# A nanobody meets an archaeal DUF192 protein

We start with a 122-residue nanobody that lies against its target, a DUF192 domain-containing protein from Archaea, mainly through its third binding loop, CDR3.

The target sequence: MIQNKTKNKILTDESKLLSNPWEQSKGLMFSKKKGDYGLIFDFGKERQVSLHMFFVFYSIDVLFLDSNKKVVDMKQGFKPFTTYTAKKRVKYVLELPNKVISLTNTSLGDLISIK

The starting nanobody: QVQLAESGGGLVQAGGSLRLSCAASGRTSSLRVMGWFRQAPGKERDFVAGILVSSGSTYYADSVKGRFTITRDNYKNTLYLQMDSLKPEDTAVYYCKGISGGRLFDEKDMVWGQGTLVTVSS

Structure prediction before any mutation:
């Protein structure tokens, strides 16, 4: 479960922590859209990160979190075959179903809980 | 670490064909995904076709399906776009793009070519 603690909203009920580089390399590539499922990338330390959507065939929302799980950047409606570079160094990336950020009123500075 | 150079653009009549090339140099073994993008005057850069280096899997924008074919020569490290049945709306600067690494990568591991102009006259 991924939750916005600041807004007291559930972002997704189901989630998967991608714990190894192979899983992180593939992510959502060639996957089917899931309505209540989030991917969690944990880098172990804050770093610069960019994402690509090659062979991800649906739009998603993305949250970028610092070491305290505070939202420091967001990408809403991240389209297939595009790229995005996080504006801050981050420890976590959350890939969420499209429109989850707007539906939960998630904002920069919000605290996220991952259970 | 990877450099990309496009060639093969030019002027062609509607219904004609062109073949674009994108030569990759440098640390080409690190490339994981490549693609063609195009930018028409006054518009944003749009996806045309992509290829996964490891499997050779391809995907096409709806507007070019059945007319364009993306291929890659792994020996020459060259990406191709065969463009058939060209239409005036295909007029654009065509760009090659490559990314080293997985879905999450360092920005420096993304590279664009310089672009090659394709003009399709009616």
């Amino acid at each position: 479960m991924i939750q916005n603690k600041t807004k007291n909203k559930i972002l997704t009920d189901e989630s998967k922590l991608l714990s190894n580089p192979w899983e992180q390399s593939k992510g959502l590539m060639f996957s089917k859209k899931k309505g209540d499922y989030g991917l969690i990338f944990d880098f172990g330390k804050e770093r610069q990160v960019s994402l690509h959507m090659f062979f991800v065939f649906y739009s998603i929302d993305v949250l970028f979190l610092d070491s305290n799980k505070k939202v420091v950047d967001m990408k809403q409606g991240f389209k297939p075959f595009t790229t995005y570079t996080a504006k801050k160094r981050v420890k976590y990336v959350l890939e969420l179903p499209n429109k989850v950020i707007s539906l939960t009123n998630t904002s920069l500075g919000d605290l996220i809980s991952i259970k | 670490q990877v450099q990309l150079a496009e060639s093969g653009g030019g002027l062609v009549q509607a219904g004609g064909s062109l073949r674009l090339s994108c030569a990759a140099s440098g640390r080409t073994s690190s490339l994981r995904v490549m693609g063609w993008f195009r930018q028409a005057p006054g518009k944003e850069r749009d996806f045309v076709a992509g290829i996964l280096v490891s499997s050779g899997s391809t995907y096409y924008a709806d507007s070019v399906k059945g007319r364009f074919t993306i291929t890659r020569d792994n020996y020459k490290n060259t990406l191709y776009l065969q463009m058939d049945s060209l239409k005036p709306e295909d007029t654009a600067v065509y760009y090659c793009k490559g990314i080293s690494g997985g879905r999450l990568f360092d920005e420096k591991d993304m590279v664009w070519g310089q672009g090659t102009l394709v003009t399709v006259s009616s």

All structures and outcomes here are computed, and none has been confirmed by experiment. Residues are numbered sequentially along each chain, without an antibody numbering scheme.

Look first at CDR3. The binder's Arg103 forms backbone hydrogen bonds with the target's Ser25 and His52, and a salt bridge with its Glu95. Next door, Leu104 nestles among the target's Phe41, Phe43, Val49 and Val93, while Phe105 pairs its backbone with the target's Ser50.

The rest of the binder meets a largely aromatic surface. Its Val33 and Ile99 rest against the target's His52 and Phe54, its Leu52 against Phe30 and Phe55, and its Tyr59 against Phe55, Phe57 and Phe81. Both chains have a residue 52, so keep in mind that His52 always belongs to the target.

Each variant is built on the best design so far and compared with it. Every mutation is in the binder.

## 1. Arg103Asn

We set the Arg103Asn variant against the starting design, and its predicted binding is far inferior. In CDR3, the long arginine runs past the target's Ser25, Lys26, Met29 and Val56 and reaches Glu95. With asparagine, the model cannot place the binder reliably, so we have no new contacts to read. Asparagine may be too short for this site, though this variant alone cannot separate length from charge. We keep arginine.

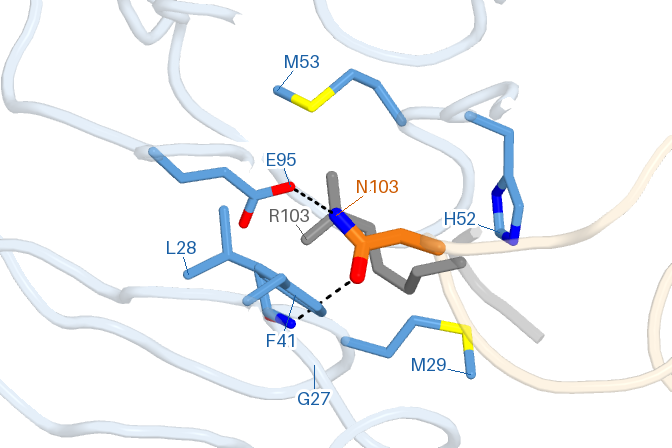
Arg103Asn near the target's Met29, His52 and Glu95, with the old side chain in gray, the new one in orange and target residues in blue. Throughout, dashed lines are the polar contacts of just the one model drawn; the discussion ignores those that don't recur across predictions.

## 2. Val33Arg

Our model estimates that Val33Arg sharply diminishes binding. This CDR1 valine sits against the target's His52 and Phe54, whereas arginine lies along Met29, Phe30 and Phe55. Its neighbors shift too: the binder's Leu52 loses the target's Phe55, and Tyr59 trades Phe55 and Phe81 for Phe30. A few other contacts appear, but a long, charged side chain seems to disrupt a patch that suits a compact, nonpolar one. Valine stays.

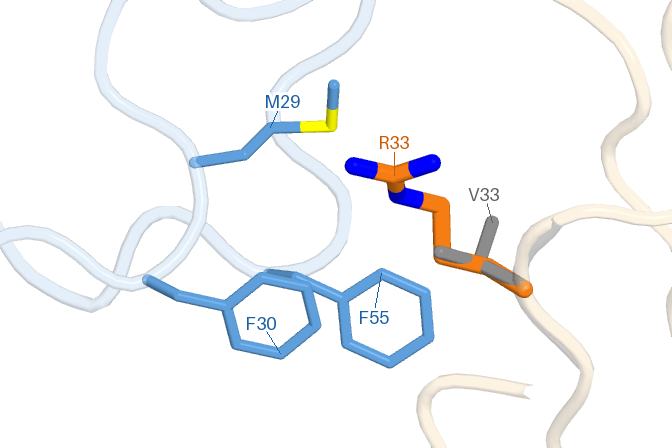
Val33Arg with the target's Met29, Phe30 and Phe55, the old binder laid onto the new pose.

## 3. Leu52Tyr and Asp106Glu

The form carrying Leu52Tyr and Asp106Glu is predicted to grip the target more tightly. In CDR2, tyrosine keeps leucine's contacts with the target's Phe30 and Phe55 and extends to Met29. In CDR3, aspartate only grazes the target's Arg47, Gln48 and Ser50, and glutamate only grazes Arg47.

An aromatic ring among phenylalanines and a methionine is an appealing explanation, but the mutations arrive together, so we cannot credit either alone. Both go forward in the new best design so far.

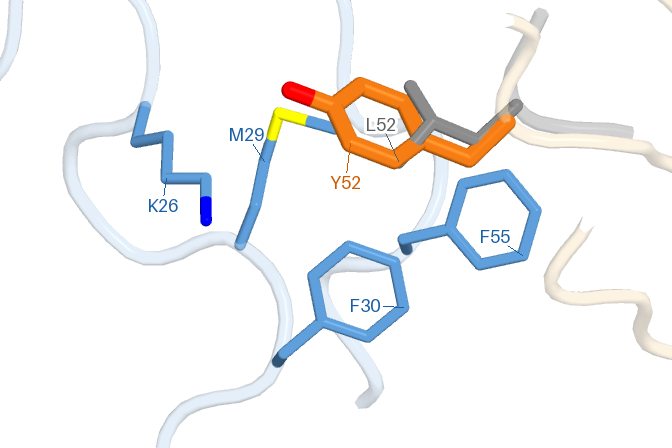
Leu52Tyr beside the target's Lys26, Met29, Phe30 and Phe55.

## 4. Tyr52Asn

Set against the best design so far, Tyr52Asn shows far weaker predicted binding. Asparagine still meets the target's Phe30 and Phe55, but no longer reaches Met29. A small polar amide presumably covers this greasy surface poorly, and it has a cost to pay for leaving water. We stay with tyrosine.

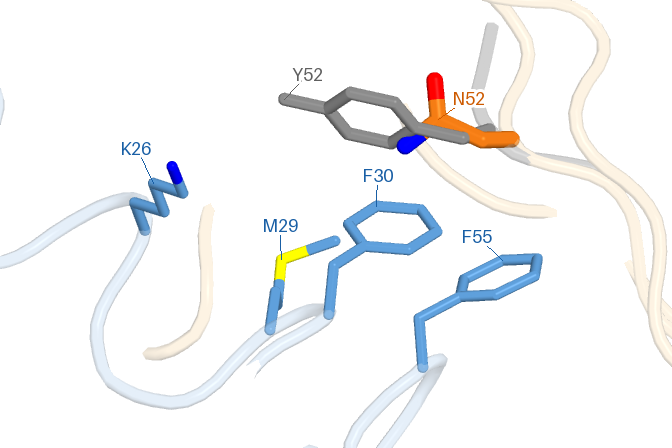
Tyr52Asn with the target's Met29, Phe30 and Phe55.

## 5. Tyr52Trp

By our model's estimate, Tyr52Trp greatly diminishes binding. Tryptophan touches the same target residues as tyrosine: Met29, Phe30 and Phe55. The visible difference lies nearby, where the binder's Val33 loses the target's His52. Perhaps the larger ring nudges the surfaces out of register, although so small a change in contacts hardly explains so large a drop. Tyrosine remains, preferred over both a smaller and a larger replacement.

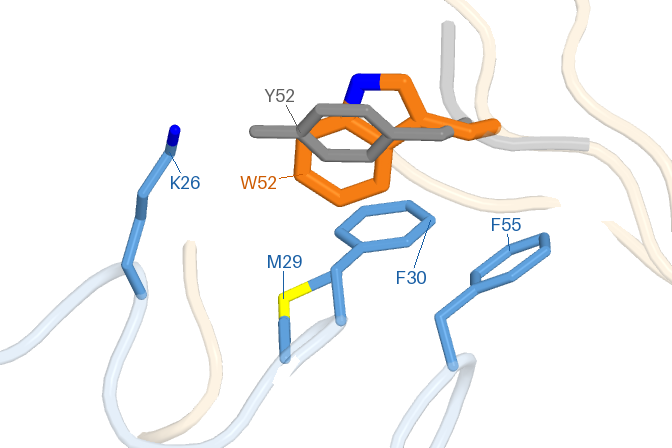
Tyr52Trp next to the target's Met29, Phe30 and Phe55.

## 6. Gly102Thr

The Gly102Thr form is expected to grip the target less tightly. This CDR3 glycine makes a backbone hydrogen bond to the target's His52. Threonine loses that bond and leans on the target's Ser25, while the binder's Arg103 loses its own packing against that serine. Glycine can take backbone shapes that a branched residue resists, and the loop probably needs that freedom, or simply the space. We keep glycine.

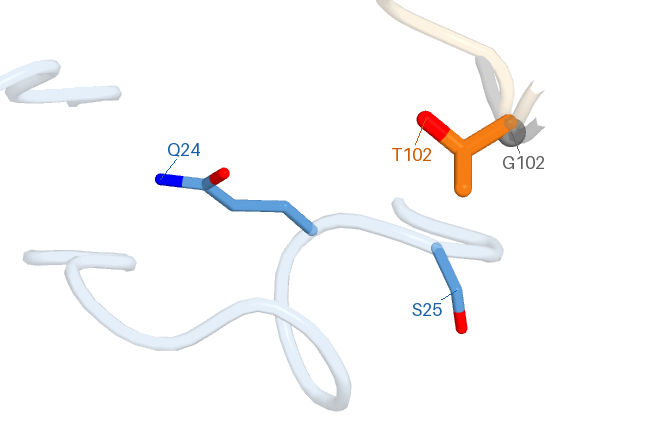
Gly102Thr beside the target's Gln24 and Ser25.

## 7. Tyr59Gly

When we compare Tyr59Gly with the best design so far, its predicted binding is inferior. The CDR2 tyrosine lies against the target's Phe55, Phe57 and Phe81. Glycine, with no side chain, scarcely brushes Phe55 and Phe81 and misses Phe57 altogether. The likely cost is an aromatic cluster left uncovered, and tyrosine is retained.

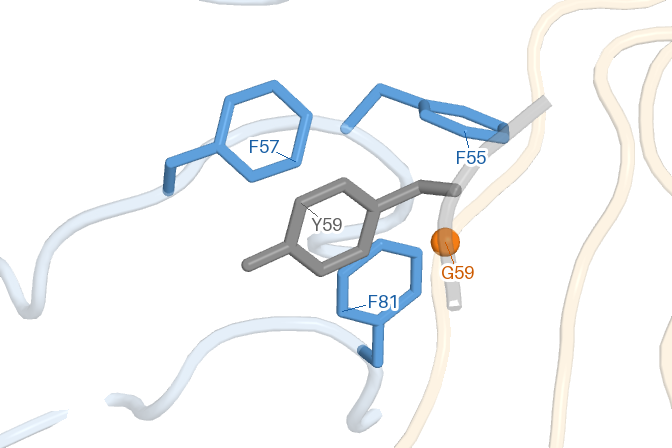
Tyr59Gly facing the target's Phe55, Phe57 and Phe81.

## 8. Gly102Arg

Our model estimates that Gly102Arg weakens binding severely. In place of the complex in which glycine bonds to the target's His52, we get no dependable arrangement at all. We cannot point to a particular clash, but threonine and arginine together suggest that this part of CDR3 has little tolerance for a side chain. Glycine stays.

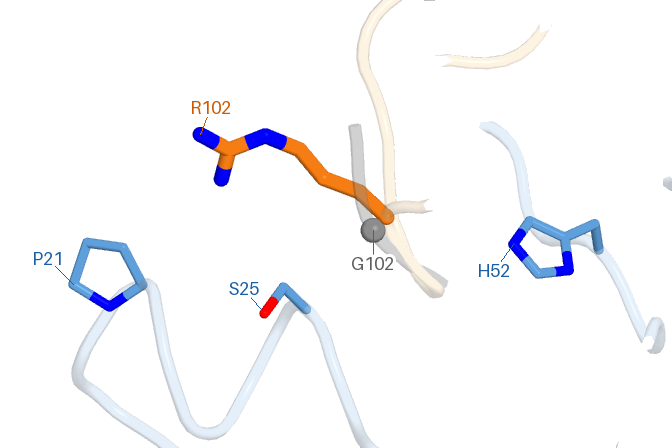
Gly102Arg near the target's Pro21, Ser25 and His52.

## 9. Arg103His and Met110Gln

With Arg103His and Met110Gln, the binder is predicted to hold the target less tightly. Histidine preserves the backbone bonds to the target's Ser25 and His52, and makes a hydrogen bond to Glu95 in place of the salt bridge. Its ring sits against Gly27, Phe41 and Glu95, away from arginine's partners Lys26, Met29 and Val56. The binder's Leu104 also shifts, gaining the target's Gln24 and losing Val93.

Further along CDR3, glutamine all but gives up methionine's contact with the target's Thr83. Either mutation could account for the loss, and neither goes forward.

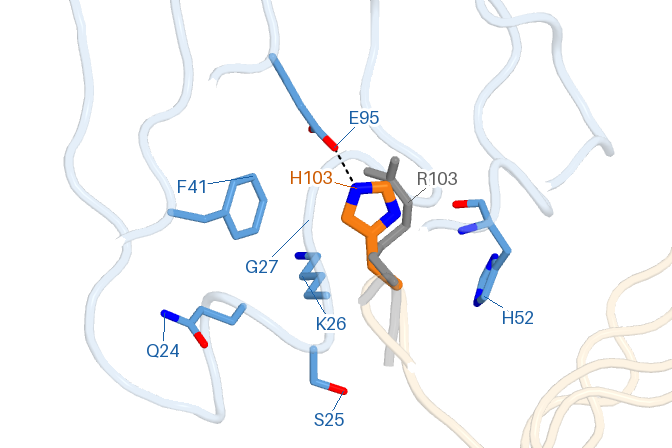
Arg103His among the target's Ser25, Gly27, Phe41, His52 and Glu95.

## 10. Val33Pro and Tyr59Phe

The variant with Val33Pro and Tyr59Phe is set against the best design so far, and its computed binding is much poorer. In the current design, Val33 touches the target's Phe55 as well as His52 and Phe54, and proline keeps only the latter two. At binder position 59, phenylalanine keeps the target's Phe57 and Phe81 but also lets go of Phe55.

So Phe55 loses cover from both sides, and proline may also strain the CDR1 backbone. We cannot divide the blame between the mutations, and we drop both.

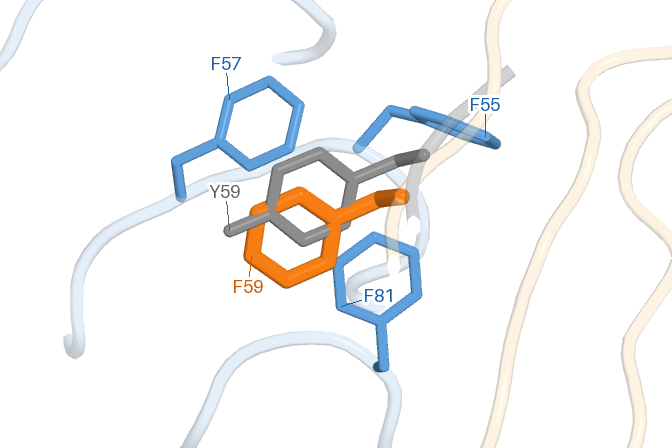
Tyr59Phe with the target's Phe55, Phe57 and Phe81.

## 11. Arg103Gln

Our model estimates that Arg103Gln boosts binding. Glutamine keeps the backbone bonds to the target's Ser25 and His52, hydrogen-bonds to Glu95, and adds a bond to the backbone of Leu28. It now rests against Gly27 and His52, giving up arginine's packing along Ser25, Lys26, Met29 and Val56. The binder's Phe105 also loses the target's Thr83.

Notice that the prediction improves even though the salt bridge is gone. A neutral amide can both donate and accept hydrogen bonds, which may suit a site lined with backbone groups better than a positive charge does. Gln103 joins the best design so far.

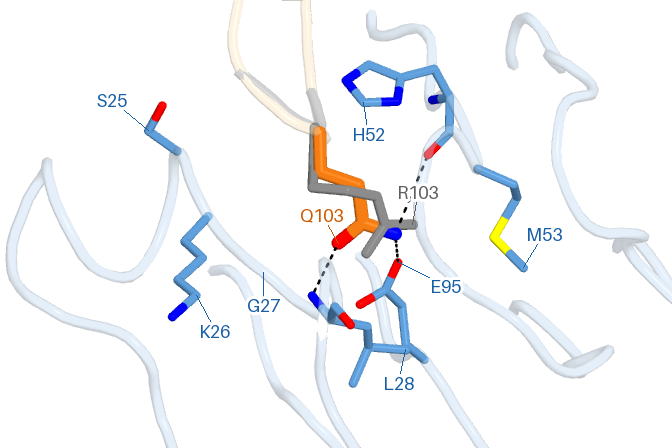
Arg103Gln among the target's Ser25, Gly27, Leu28, His52 and Glu95.

## 12. Gly101Asn

The Gly101Asn form is predicted to grip the target far less tightly. This CDR3 glycine makes only glancing contact with the target's His52, and asparagine does the same with Ser25, while the binder's Phe105 regains the target's Thr83. These contacts do not explain the drop. One possibility is that glycine helps shape the loop that presents Gln103. We keep it.

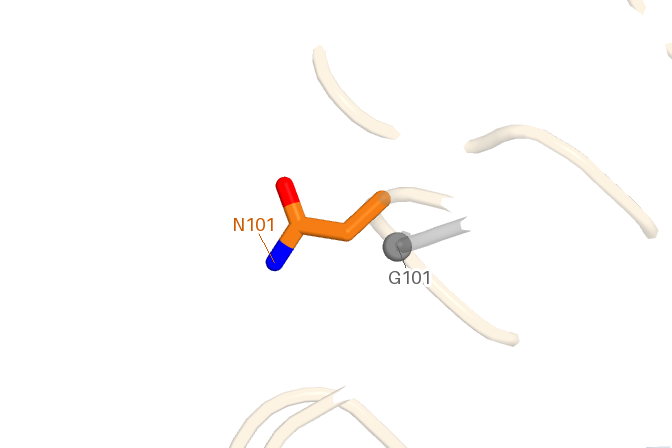
Gly101Asn, with no target residue close enough to be drawn.

## 13. Arg32Asn

Measured against the best design so far by prediction, Arg32Asn binds more strongly. In CDR1, arginine hydrogen-bonds to the target's Ser25, whereas the shorter asparagine bonds to His52. Elsewhere, the binder's Lys97 loses its hydrogen bond to the target's Thr83, and Gln103 loses its contact with Gly27.

The gain may come from securing His52, which CDR3 already holds, with a side chain that has less flexibility to give up on binding. We carry Asn32 forward.

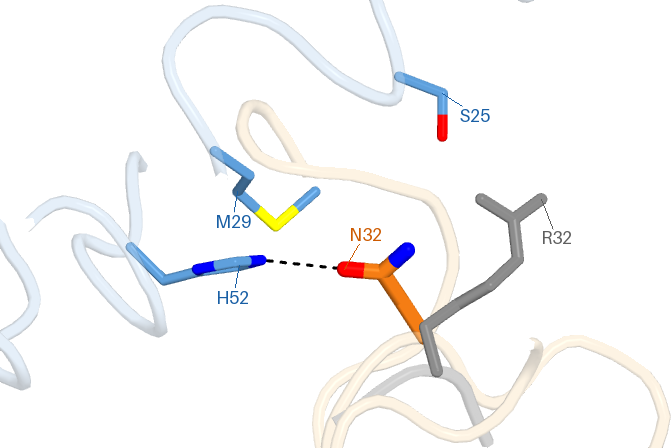
Arg32Asn near the target's Ser25, Met29 and His52.

## 14. Ile99Asn

According to our model, Ile99Asn diminishes binding drastically. The CDR3 isoleucine presses against the target's His52 and Phe54, the same rings that the binder's Val33 touches. With asparagine, no trustworthy complex emerges. A polar amide is probably a poor substitute for branched hydrocarbon against these rings, so isoleucine stays.

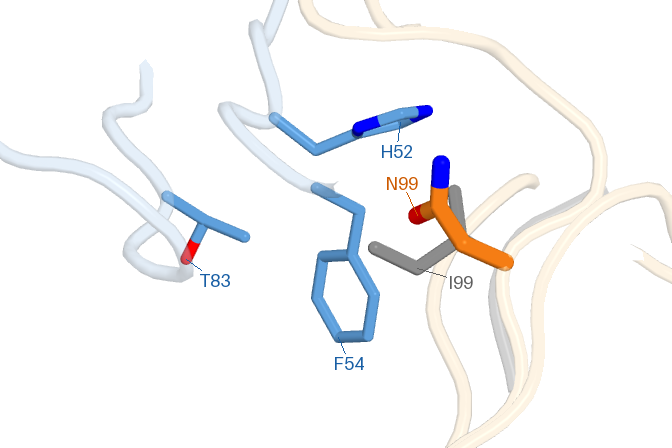
Ile99Asn with the target's His52, Phe54 and Thr83, the variant laid onto the earlier design's pose.

## 15. Gln103Asn

The Gln103Asn form is expected to hold the target much more loosely. Glutamine links the target's Glu95 with the backbones of Leu28 and His52, but with asparagine the model again fails to settle on a binding arrangement.

This is a cleaner comparison than our first variant, because both side chains are neutral amides and differ by a single methylene group. Reach is therefore the likely issue, which fits asparagine faring badly against arginine too. We keep glutamine.

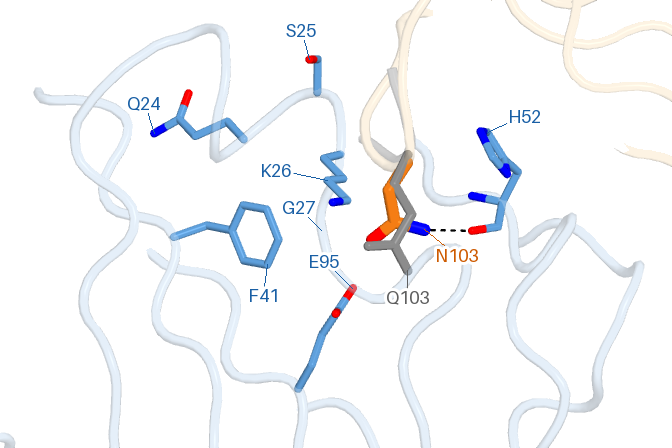
Gln103Asn near the target's Ser25, Gly27, His52 and Glu95.

## 16. Asn32Tyr and Gly50Arg

We set the variant with Asn32Tyr and Gly50Arg against the best design so far, and its predicted binding is far inferior. Beforehand, Asn32 in CDR1 bonds to the target's His52, and Gly50 in CDR2 lies just within reach of Phe55. Afterward, the binder's placement is too uncertain to interpret. Both mutations add bulk, and arginine brings charge near the aromatic patch, so either could be responsible. Neither is kept.

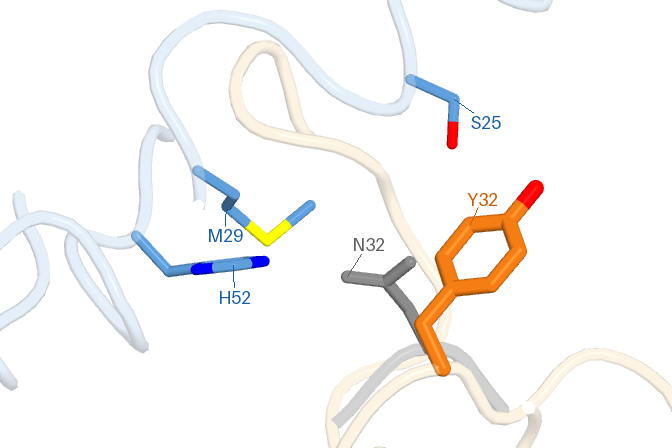
Asn32Tyr with the target's Ser25, Met29 and His52, the variant laid onto the earlier design's pose.

## 17. Glu106Asn

Our model estimates that Glu106Asn leaves binding essentially unchanged. This CDR3 glutamate only skims the target's Arg47, Gln48 and Ser50, and asparagine skims Arg47 and Gln48. The binder's Glu107 picks up a contact with the target's Thr85, to no evident benefit. A negative charge at position 106 appears dispensable, even with Arg47 nearby. With nothing gained, glutamate stays.

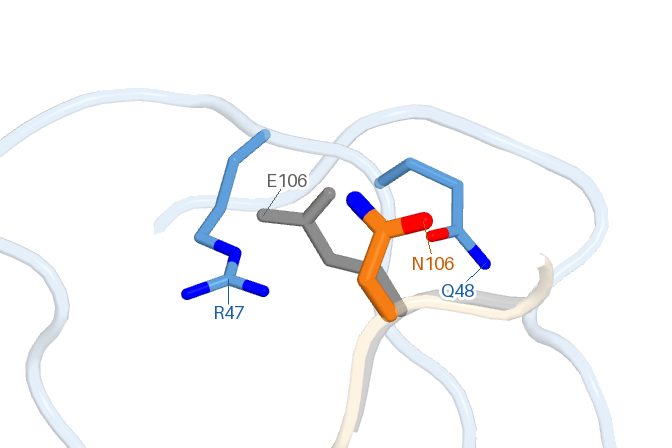
Glu106Asn beside the target's Arg47 and Gln48.

## What this target wants from a binder

The best design overall carries Arg32Asn, Leu52Tyr, Arg103Gln and Asp106Glu. Its modelled interface is confident, and its predicted binding is far better than that of the starting nanobody.

Its sequence: QVQLAESGGGLVQAGGSLRLSCAASGRTSSLNVMGWFRQAPGKERDFVAGIYVSSGSTYYADSVKGRFTITRDNYKNTLYLQMDSLKPEDTAVYYCKGISGGQLFEEKDMVWGQGTLVTVSS

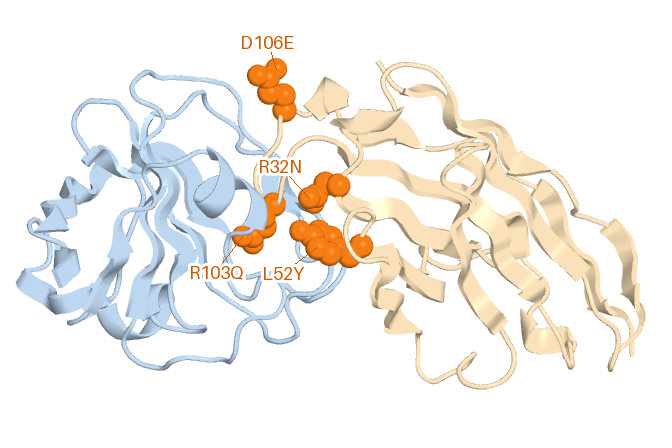
The whole final complex, with the target in pale blue, the binder in pale orange and the side chains that differ from the start as orange spheres.

The predictions favor a binder that surrounds the target's His52 with well-placed hydrogen bonds. At binder position 103, they prefer glutamine, neutral and apparently just long enough to link Glu95 with the target's backbone. They prefer asparagine to arginine at position 32, and glycine at 101 and 102. The binder's Leu104 and Phe105 fill a hydrophobic pocket and pair with a target strand, though no variant tests them.

On the target's aromatic surface, the predictions favor nonpolar side chains of the appropriate size: valine at binder position 33 and isoleucine at 99 against His52 and Phe54, tyrosine at 52 against Met29, Phe30 and Phe55, and tyrosine at 59 against Phe55, Phe57 and Phe81. Position 106, at the rim, looks more forgiving.

They argue against shortening position 103 to asparagine, adding side chains to the CDR3 glycines at 101 and 102, putting polar or charged groups into the aromatic patch, stripping the ring from position 59, and enlarging position 52 to tryptophan.